Biochemist: The target is a phosphoribosyltransferase family protein from Burkholderiales.

Target sequence: MTHPLFVWTDDKVLKQHPSYQSAKAGDADAAIALVSDIAGPLLRDVISRMDAGTLPVDVIFVAPHAREARGDNAIPQVLATMLAIAGGVVDEDIVQTTKVYHTGADPMERLNARASFHGVVFRGSDYVLVDDVMTLGGTLCDLADHIRRGGGNVVAAAVLVSASRS

Starting minibinder: MRRFFAEFLPDFIDSSESREEAIRALERMKAYKEEALRRRKERREENPKSSSEVREAIRKLIERLREQIALYSEALEELRKAR

Co-folded model of the target and the binder:
């Protein structure tokens, strides 16, 4: 499990933001408004680490997102785009497979759904995982596994909230 | 990136101690993007036999870096003129 390096703040501040529900539902303009309003300290932290040489300037920011799904949470990809203002680049190749589980799905179907990311991983490259909320054993773990399986190095996670502390 | 950069830049300038500090910070971040681009071109050259899928992903990543560097150049030109 990747230890977060950049954790911004309070779950209540995030969820009470006027744009939060629309952004979670896939509204990119709402996600831009939300992230611009509250993620400045996280961007400044990324800039500071690149200035200090403790974060590579050529990192790839990668967020969980589904290319095709309407209603997919827009916050992680928009946040990754904001953080890439400091340097690096946003990955646009790795996507989360959208999977609807039927009641009573057998264990093999669940195993296939747990391999939920597809896309090119650049071997030897340094990746920063980006998400709005990090949970123990959640989506970021699966994304980290995909990157590591492809030979990438997960060097940090940048999240707005870590729910493991609740 | 272009929409984010347009919304980010005014707030960044306002939060800087001076216009000169904002210019220096943008120059530094542009240099980071330029170094990232240089490293990605090197990796492409070091891996000429990669699959067509990998080569296309690298090409798109390099193009994004080029486009983003241009945004910094545009912003810096405007900031320097406005002094």
């Amino acid at each position: 499990m990747t230890h977060p390096l950049f954790v911004w703040t309070d779950d209540k501040v995030l969820k009470q933001h006027p744009s939060y529900q629309s952004a979670k539902a896939g509204d990119a303009d709402a996600a831009i408004a939300l992230v611009s309003d509250i993620a400045g300290p996280l961007l400044r932290d990324v800039i500071s680490r690149m200035d200090a040489g403790t974060l590579p300037v050529d990192v790839i920011f990668v967020a969980p997102h589904a290319r095709e799904a309407r209603g997919d949470n827009a916050i992680p990809q928009v946040l990754a785009t904001m953080l890439a203002i400091a340097g690096g680049v946003v990955d646009e190749d790795i996507v989360q497979t959208t999977k609807v589980y039927h009641t009573g799905a057998d264990p093999m179907e669940r195993l296939n759904a747990r391999a939920s990311f597809h896309g090119v991983v650049f071997r030897g490259s340094d990746y920063v995982l980006v998400d709005d909320v990090m949970t123990l054993g959640g989506t970021l773990c699966d994304l980290a596994d995909h990157i590591r399986r492809g030979g990438g190095n997960v060097v940090a996670a940048a999240v707005l909230v870590s729910a493991s502390r609740s | 990136m272009r929409r984010f950069f347009a919304e980010f830049l005014p707030d960044f300038i306002d939060s800087s101690e001076s216009r000169e500090e904002a210019i220096r910070a943008l120059e530094r971040m542009k240099a980071y993007k330029e170094e990232a681009l240089r490293r990605r071109k090197e990796r492409r050259e070091e891996n000429p036999k990669s699959s067509s899928e990998v080569r296309e992903a690298i090409r798109k990543l390099i193009e994004r870096l080029r486009e983003q560097i241009a945004l910094y150049s545009e912003a810096l030109e405007e900031l320097r003129k406005a002094r």

Structural biologist: All structures and effects on binding here are computed, not measured.

Biochemist: What does the binder mutation Y32R do? Tyr32 lies against the target's Met50 and Val57 and hydrogen-bonds to Asp51.

Structural biologist: Predicted binding is improved, making this the running best. Arg32 keeps the packing, forms a salt bridge with target Asp51 and hydrogen-bonds to the Ala86 backbone. A polar side chain may suit this acidic spot better than an aromatic ring, though contacts along the binder's first helix also shift.

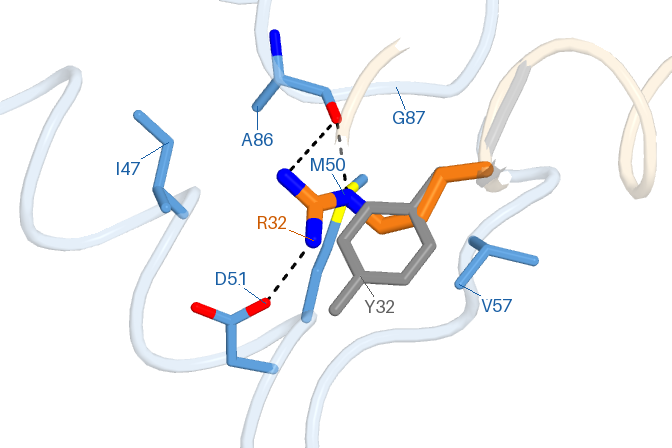
Y32R, with the old side chain gray, the new one orange and target residues, including Asp51 and Ala86, blue. Only one of the repeated predictions is pictured each time, with dashes for its possible hydrogen bonds; only those that persist from model to model count as bonds in the text.

Biochemist: What about E7S/E35S/E53L/Y72K? Glu7 grazes target Ile32, Glu35 and Glu53 meet Val57 and Val120 respectively, and Tyr72 hydrogen-bonds to the Ile85 backbone.

Structural biologist: Predicted binding is essentially unchanged, so the running best stays. Lys72 preserves the backbone bond, while the other new residues only brush their partners. The lost glutamate packing may matter little.

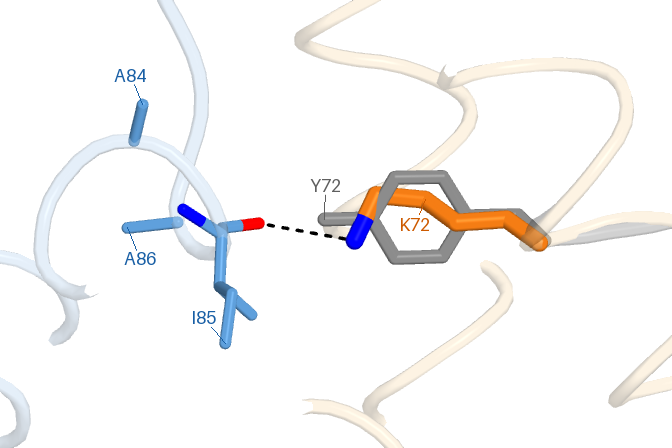
Y72K beside target Ala84, Ile85 and Ala86.

Biochemist: And R2K/E7A/R40A/Y72T? Besides changing Glu7 and Tyr72, it replaces Arg2, which skims target Glu92, and Arg40, which rests on target Ile60 and hydrogen-bonds to Ser125 and the Asp58 backbone.

Structural biologist: The design leaves predicted binding about the same and is not kept. Binder positions 2, 40 and 72 disengage, while Ala7 settles against target Ile32. Either the lost bonds contribute little or new packing compensates.

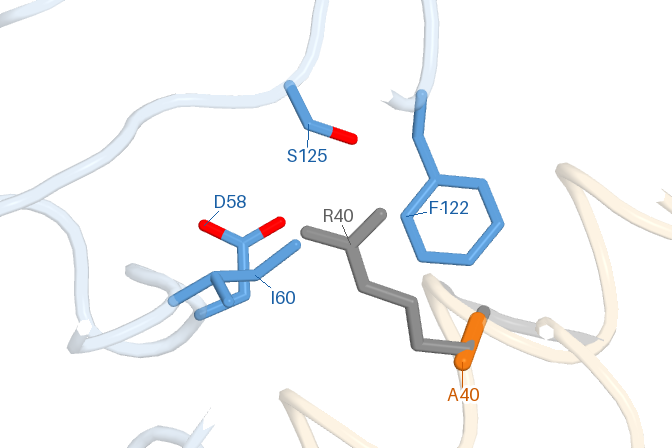
R40A with target Asp58, Ile60 and Ser125.

Biochemist: How does R32W/A36V/R64L/L65W fare? Arg32 pairs with target Asp51, Ala36 touches Asp58, Arg64 engages Glu92 and the Val90 backbone, and Leu65 sits on Val89.

Structural biologist: Predicted binding is greatly reduced, and the design is dropped. The binder cannot be placed reliably, so its contacts are unknown. Losing salt bridges while adding bulk could be responsible, but no mutation can be singled out.

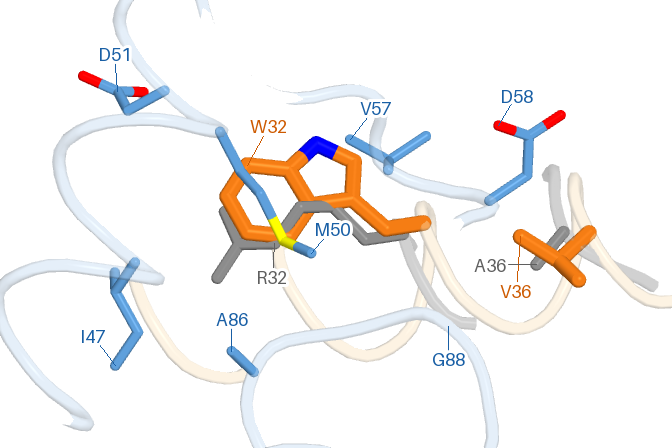
R32W/A36V with target Asp51, Val57 and Asp58.

Biochemist: What of R32F/R39Y/E53F/V54I? Arg32 and Arg39 pair with target Asp51 and Asp58, while the binder's Glu53 and Val54 lean on target Val120.

Structural biologist: Here too, predicted binding is sharply reduced, and the running best stands. With no trustworthy bound arrangement, I can only suggest that aromatic rings are poor partners for these aspartates.

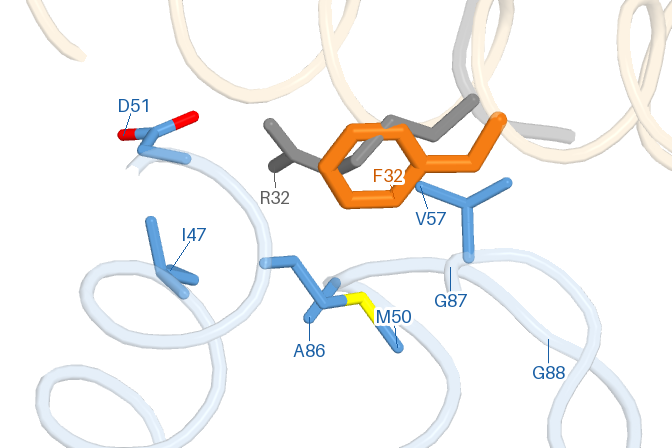
R32F laid onto the earlier design's pose, near target Met50, Asp51 and Val57.

Biochemist: What happens with A36L alone? Ala36, in the binder's second helix, touches target Asp58.

Structural biologist: It reduces predicted binding, so alanine stays. Leu36 reaches target Gly88 and Val89 as well as Asp58, and the first helix's contacts rearrange. A larger, purely nonpolar group beside the aspartate may cost more than the extra packing returns.

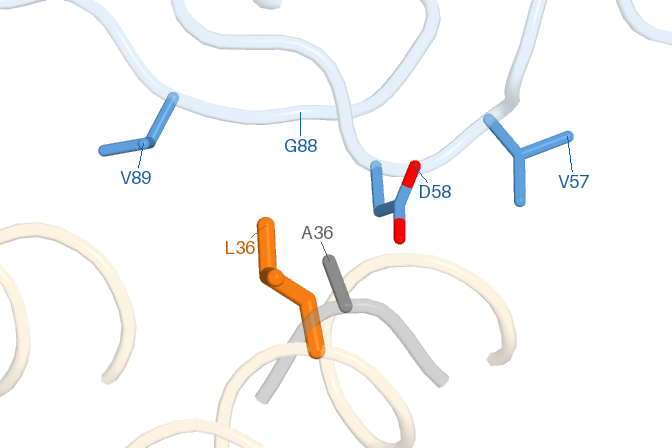
A36L beside target Asp58, Gly88 and Val89.

Biochemist: And R2E/F8A/L9I/R40F? Along with Arg2 and Arg40, it changes Leu9, which grazes target Ile85, and Phe8, which covers target Ile32, Val35, Val78, Thr81, Met82 and Ile85.

Structural biologist: Predicted binding is roughly unchanged, and nothing is carried forward. Ala8 retains only target Ile85, Phe40 lies on Asp58 and Ile60, and the binder's Glu2 and Ile9 have no lasting partners. The contacts don't explain why so much lost packing is tolerated.

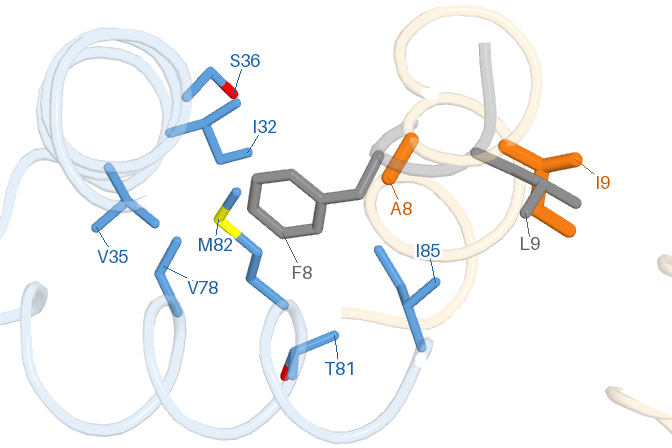
F8A/L9I with target Ile32, Val78, Met82 and Ile85.

Biochemist: What does R39N do? Arg39 lies against target Asp58 in a salt bridge.

Structural biologist: Predicted binding holds about level, so Arg39 remains. Asn39 hydrogen-bonds to the same aspartate, suggesting that a neutral polar partner is enough.

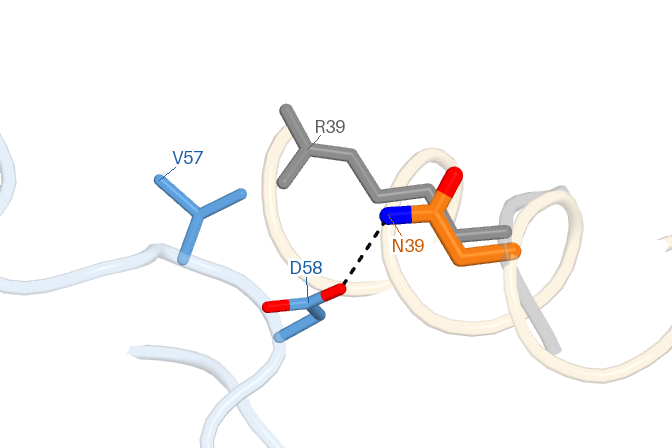
R39N beside target Val57 and Asp58.

Biochemist: And R2D, reversing the charge of a residue that skims target Glu92?

Structural biologist: There is no real change in predicted binding, and Arg2 is retained. Asp2 makes no stable contact, so the position is probably peripheral.

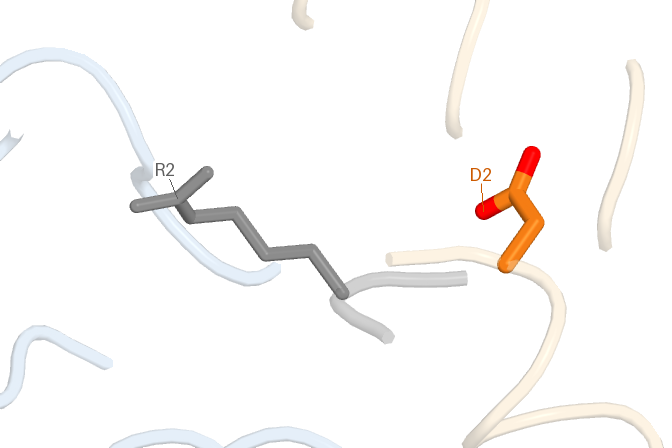
R2D, with the old binder laid onto the new pose and no target residue near enough to draw.

Biochemist: How about F8L/M29F/A36H/Q68Y? Phe8 covers the target's hydrophobic patch around Val78, Met29 meets Ile85, Ala36 touches Asp58, and Gln68 brushes Gly88.

Structural biologist: This design improves predicted binding and becomes the running best, with Arg32 still in place. Leu8 sits on target Val78, Thr81 and Met82, and Phe29 spreads over Ile47, Ile85 and Ala86. His36 meets target Asp58, Gly88 and Val89, and Tyr68 also reaches Val89. Broader hydrophobic coverage by Phe29 and Tyr68 may help, and polar histidine may suit the aspartate better than leucine does, but the credit belongs to the set.

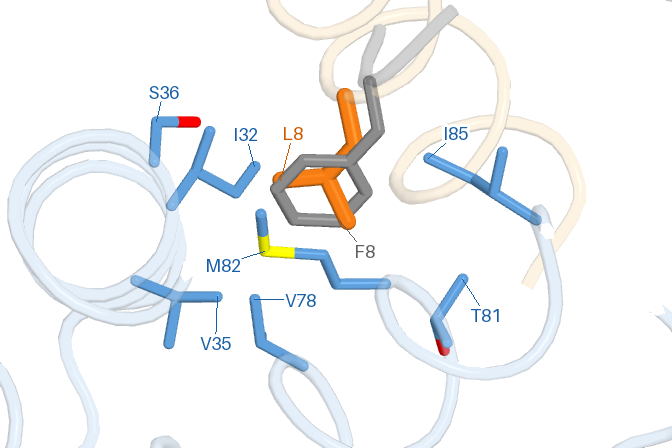
F8L with target Val78, Thr81 and Met82.

Biochemist: What does L8Y do, given that Leu8 sits on target Val78, Thr81 and Met82?

Structural biologist: Predicted binding is reduced, so leucine stays. Tyr8 touches target Met82 and Ile85, and the binder's Met1, Phe5 and Glu7 lose contacts. Since phenylalanine fits here in earlier designs, the hydroxyl may be what this greasy patch disfavors.

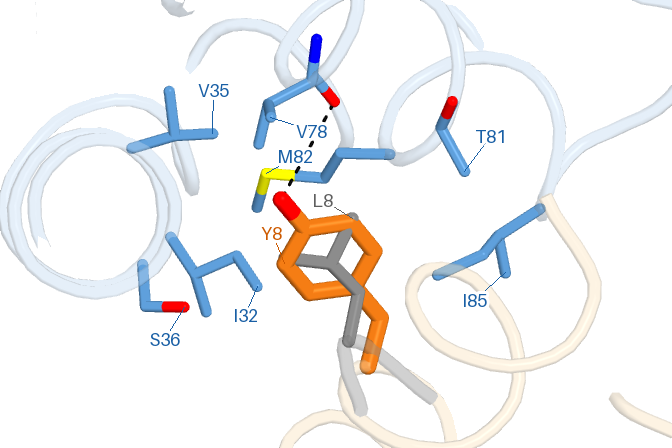
L8Y with target Val78, Met82 and Ile85.

Biochemist: And F29V/H36N/R43Q/Y72L? Phe29 covers target Ile47, Ile85 and Ala86, and His36 meets Asp58, Gly88 and Val89. Arg43 and Tyr72 hydrogen-bond to the target backbone at Arg123 and Ile85.

Structural biologist: The result is reduced predicted binding, and the design is set aside. Val29 keeps only target Ala86, Asn36 and Leu72 hardly reach their partners, and Gln43 rests on target Phe122. The shorter side chains probably loosen the fit, though their effects cannot be separated.

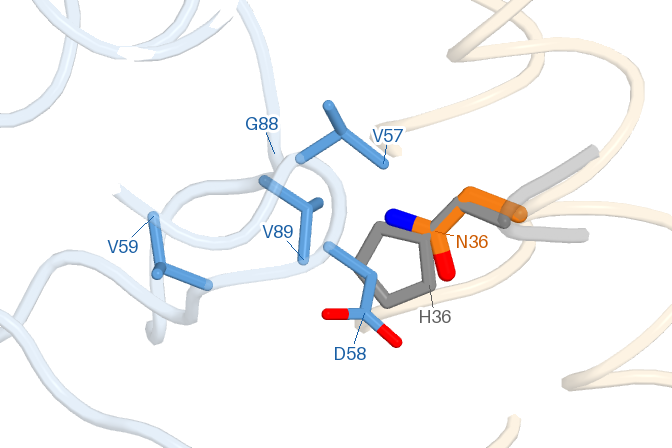
H36N beside target Asp58, Gly88 and Val89.

Biochemist: What about F5Q/E7Y/R32S/A57E? Phe5 touches target Thr81 and Ile85, and Glu7 lies on Ile32 near the like-charged Asp29. Arg32 pairs with target Asp51, and Ala57 meets Val120 and Phe122.

Structural biologist: Predicted binding is about unchanged, leaving the running best in place. Gln5 disengages, Ser32 loses the salt bridge, and Tyr7 keeps target Ile32. Glu57 retains its packing but approaches the target's negative Asp93. Relieving repulsion at position 7 may offset the losses, or shedding the ring at position 32 may matter more than having arginine.

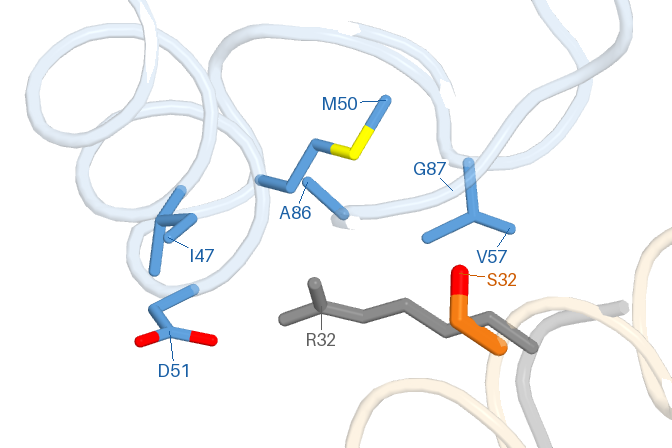
R32S with target Asp51, Val57 and Ala86.

Biochemist: How does S15T fare? The binder's Ser15 has no regular partner on the target.

Structural biologist: It makes little difference to predicted binding and is not adopted. Thr15 hydrogen-bonds to target Arg44, perhaps merely replacing a bond to water.

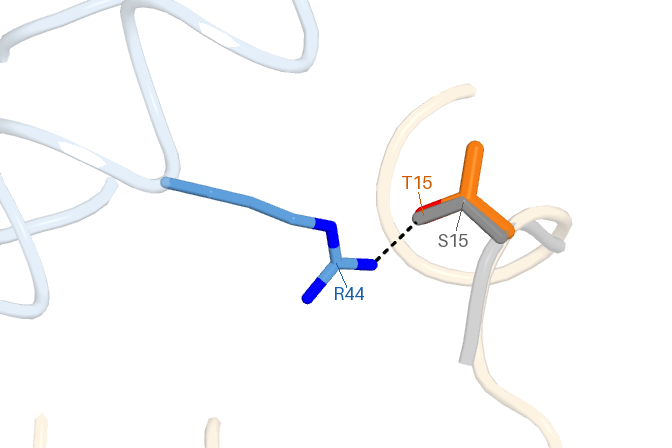
S15T beside target Arg44.

Biochemist: And R40W? Arg40 still engages target Asp58, Ile60 and Ser125.

Structural biologist: Predicted binding is much the same, so arginine stays. Trp40 trades those contacts for packing against target Phe122. Taken with the alanine and phenylalanine designs, this suggests a permissive position.

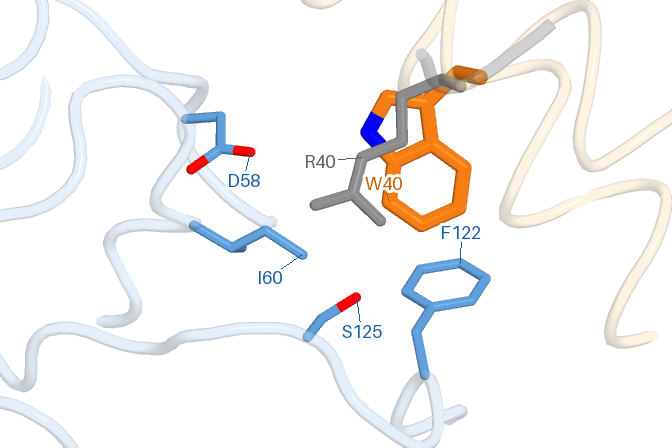
R40W with target Asp58, Ile60, Phe122 and Ser125.

Biochemist: What does L8N/R28S/R43H/L61I do? Leu8 occupies the hydrophobic patch, Arg28 pairs with target Asp51, Arg43 bonds to the Arg123 backbone, and Leu61 touches Val89 and Phe122.

Structural biologist: Predicted binding is reduced, and the running best holds. Asn8 leaves the patch to hydrogen-bond with target Ser36, the binder's Ser28 and His43 lose contact, and Ile61 keeps leucine's partners. Both the vacated patch and the lost arginine interactions could contribute.

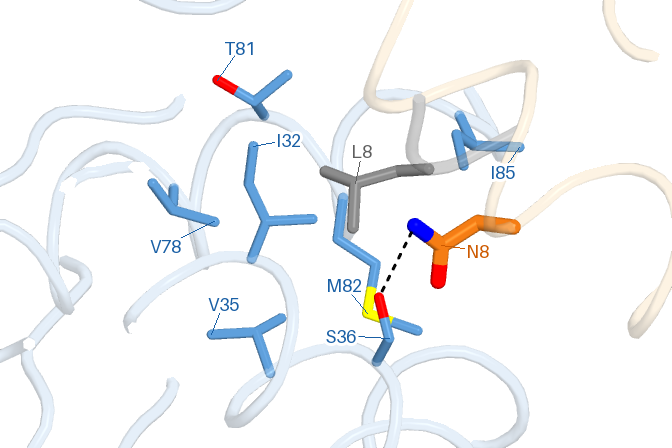
L8N with target Ser36, Val78, Thr81 and Met82.

Biochemist: And K60R? Lys60, in the binder's third helix, makes no persistent target contact.

Structural biologist: With predicted binding effectively unchanged, lysine remains. Arg60 forms a salt bridge with target Asp93, but the cost of stripping water from the charges may cancel the gain.

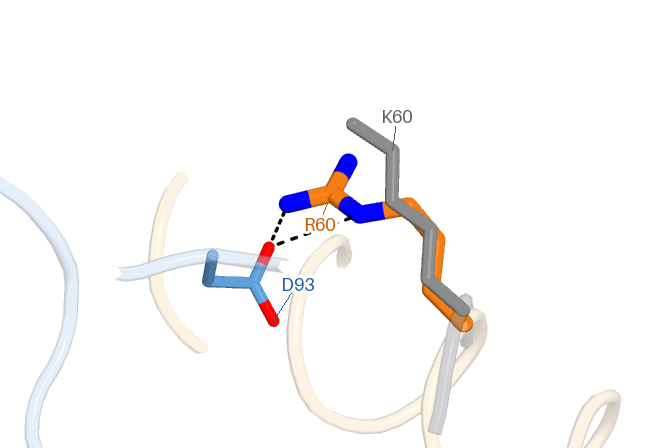
K60R beside target Asp93.

Biochemist: Which design is best overall?

Structural biologist: The one carrying F8L/M29F/Y32R/A36H/Q68Y. Its predicted binding is improved over the start, and its interface is modelled with confidence.

Final sequence: MRRFFAELLPDFIDSSESREEAIRALERFKARKEEHLRRRKERREENPKSSSEVREAIRKLIERLREYIALYSEALEELRKAR

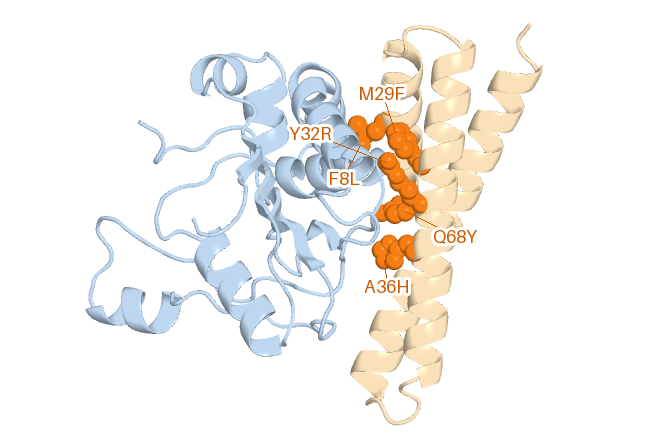
The final complex, with the target pale blue, the binder pale orange and side chains that differ from the start as orange spheres.

Biochemist: So what does this target want from a binder?

Structural biologist: The predictions favor nonpolar packing bordered by polar partners for the target's acidic residues. The binder's Phe4, Phe5, Leu8, Phe12 and Phe29 cover the target's helical surface around Ile47, Val78 and Ile85. On the third helix, Ala57, Leu61, Leu65 and Tyr68 cover target Val89, Val120 and Phe122. Leu8, Phe29, His36 and Tyr68 are supported as a group.

Arginine at binder position 32, facing target Asp51, is the only mutation that improves predicted binding alone, although serine is tolerated in one combination. Opposite target Asp58, position 39 accepts arginine or asparagine. Binder positions 2 and 40 are permissive, and added polar contacts at 15 and 60 bring no clear gain.

The predictions disfavor tyrosine at binder position 8 and leucine at 36. With less certainty, because the mutations come in groups, they also disfavor asparagine at 8, shrinking Phe29 and His36, and replacing several salt-bridging arginines with aromatic or greasy residues at once.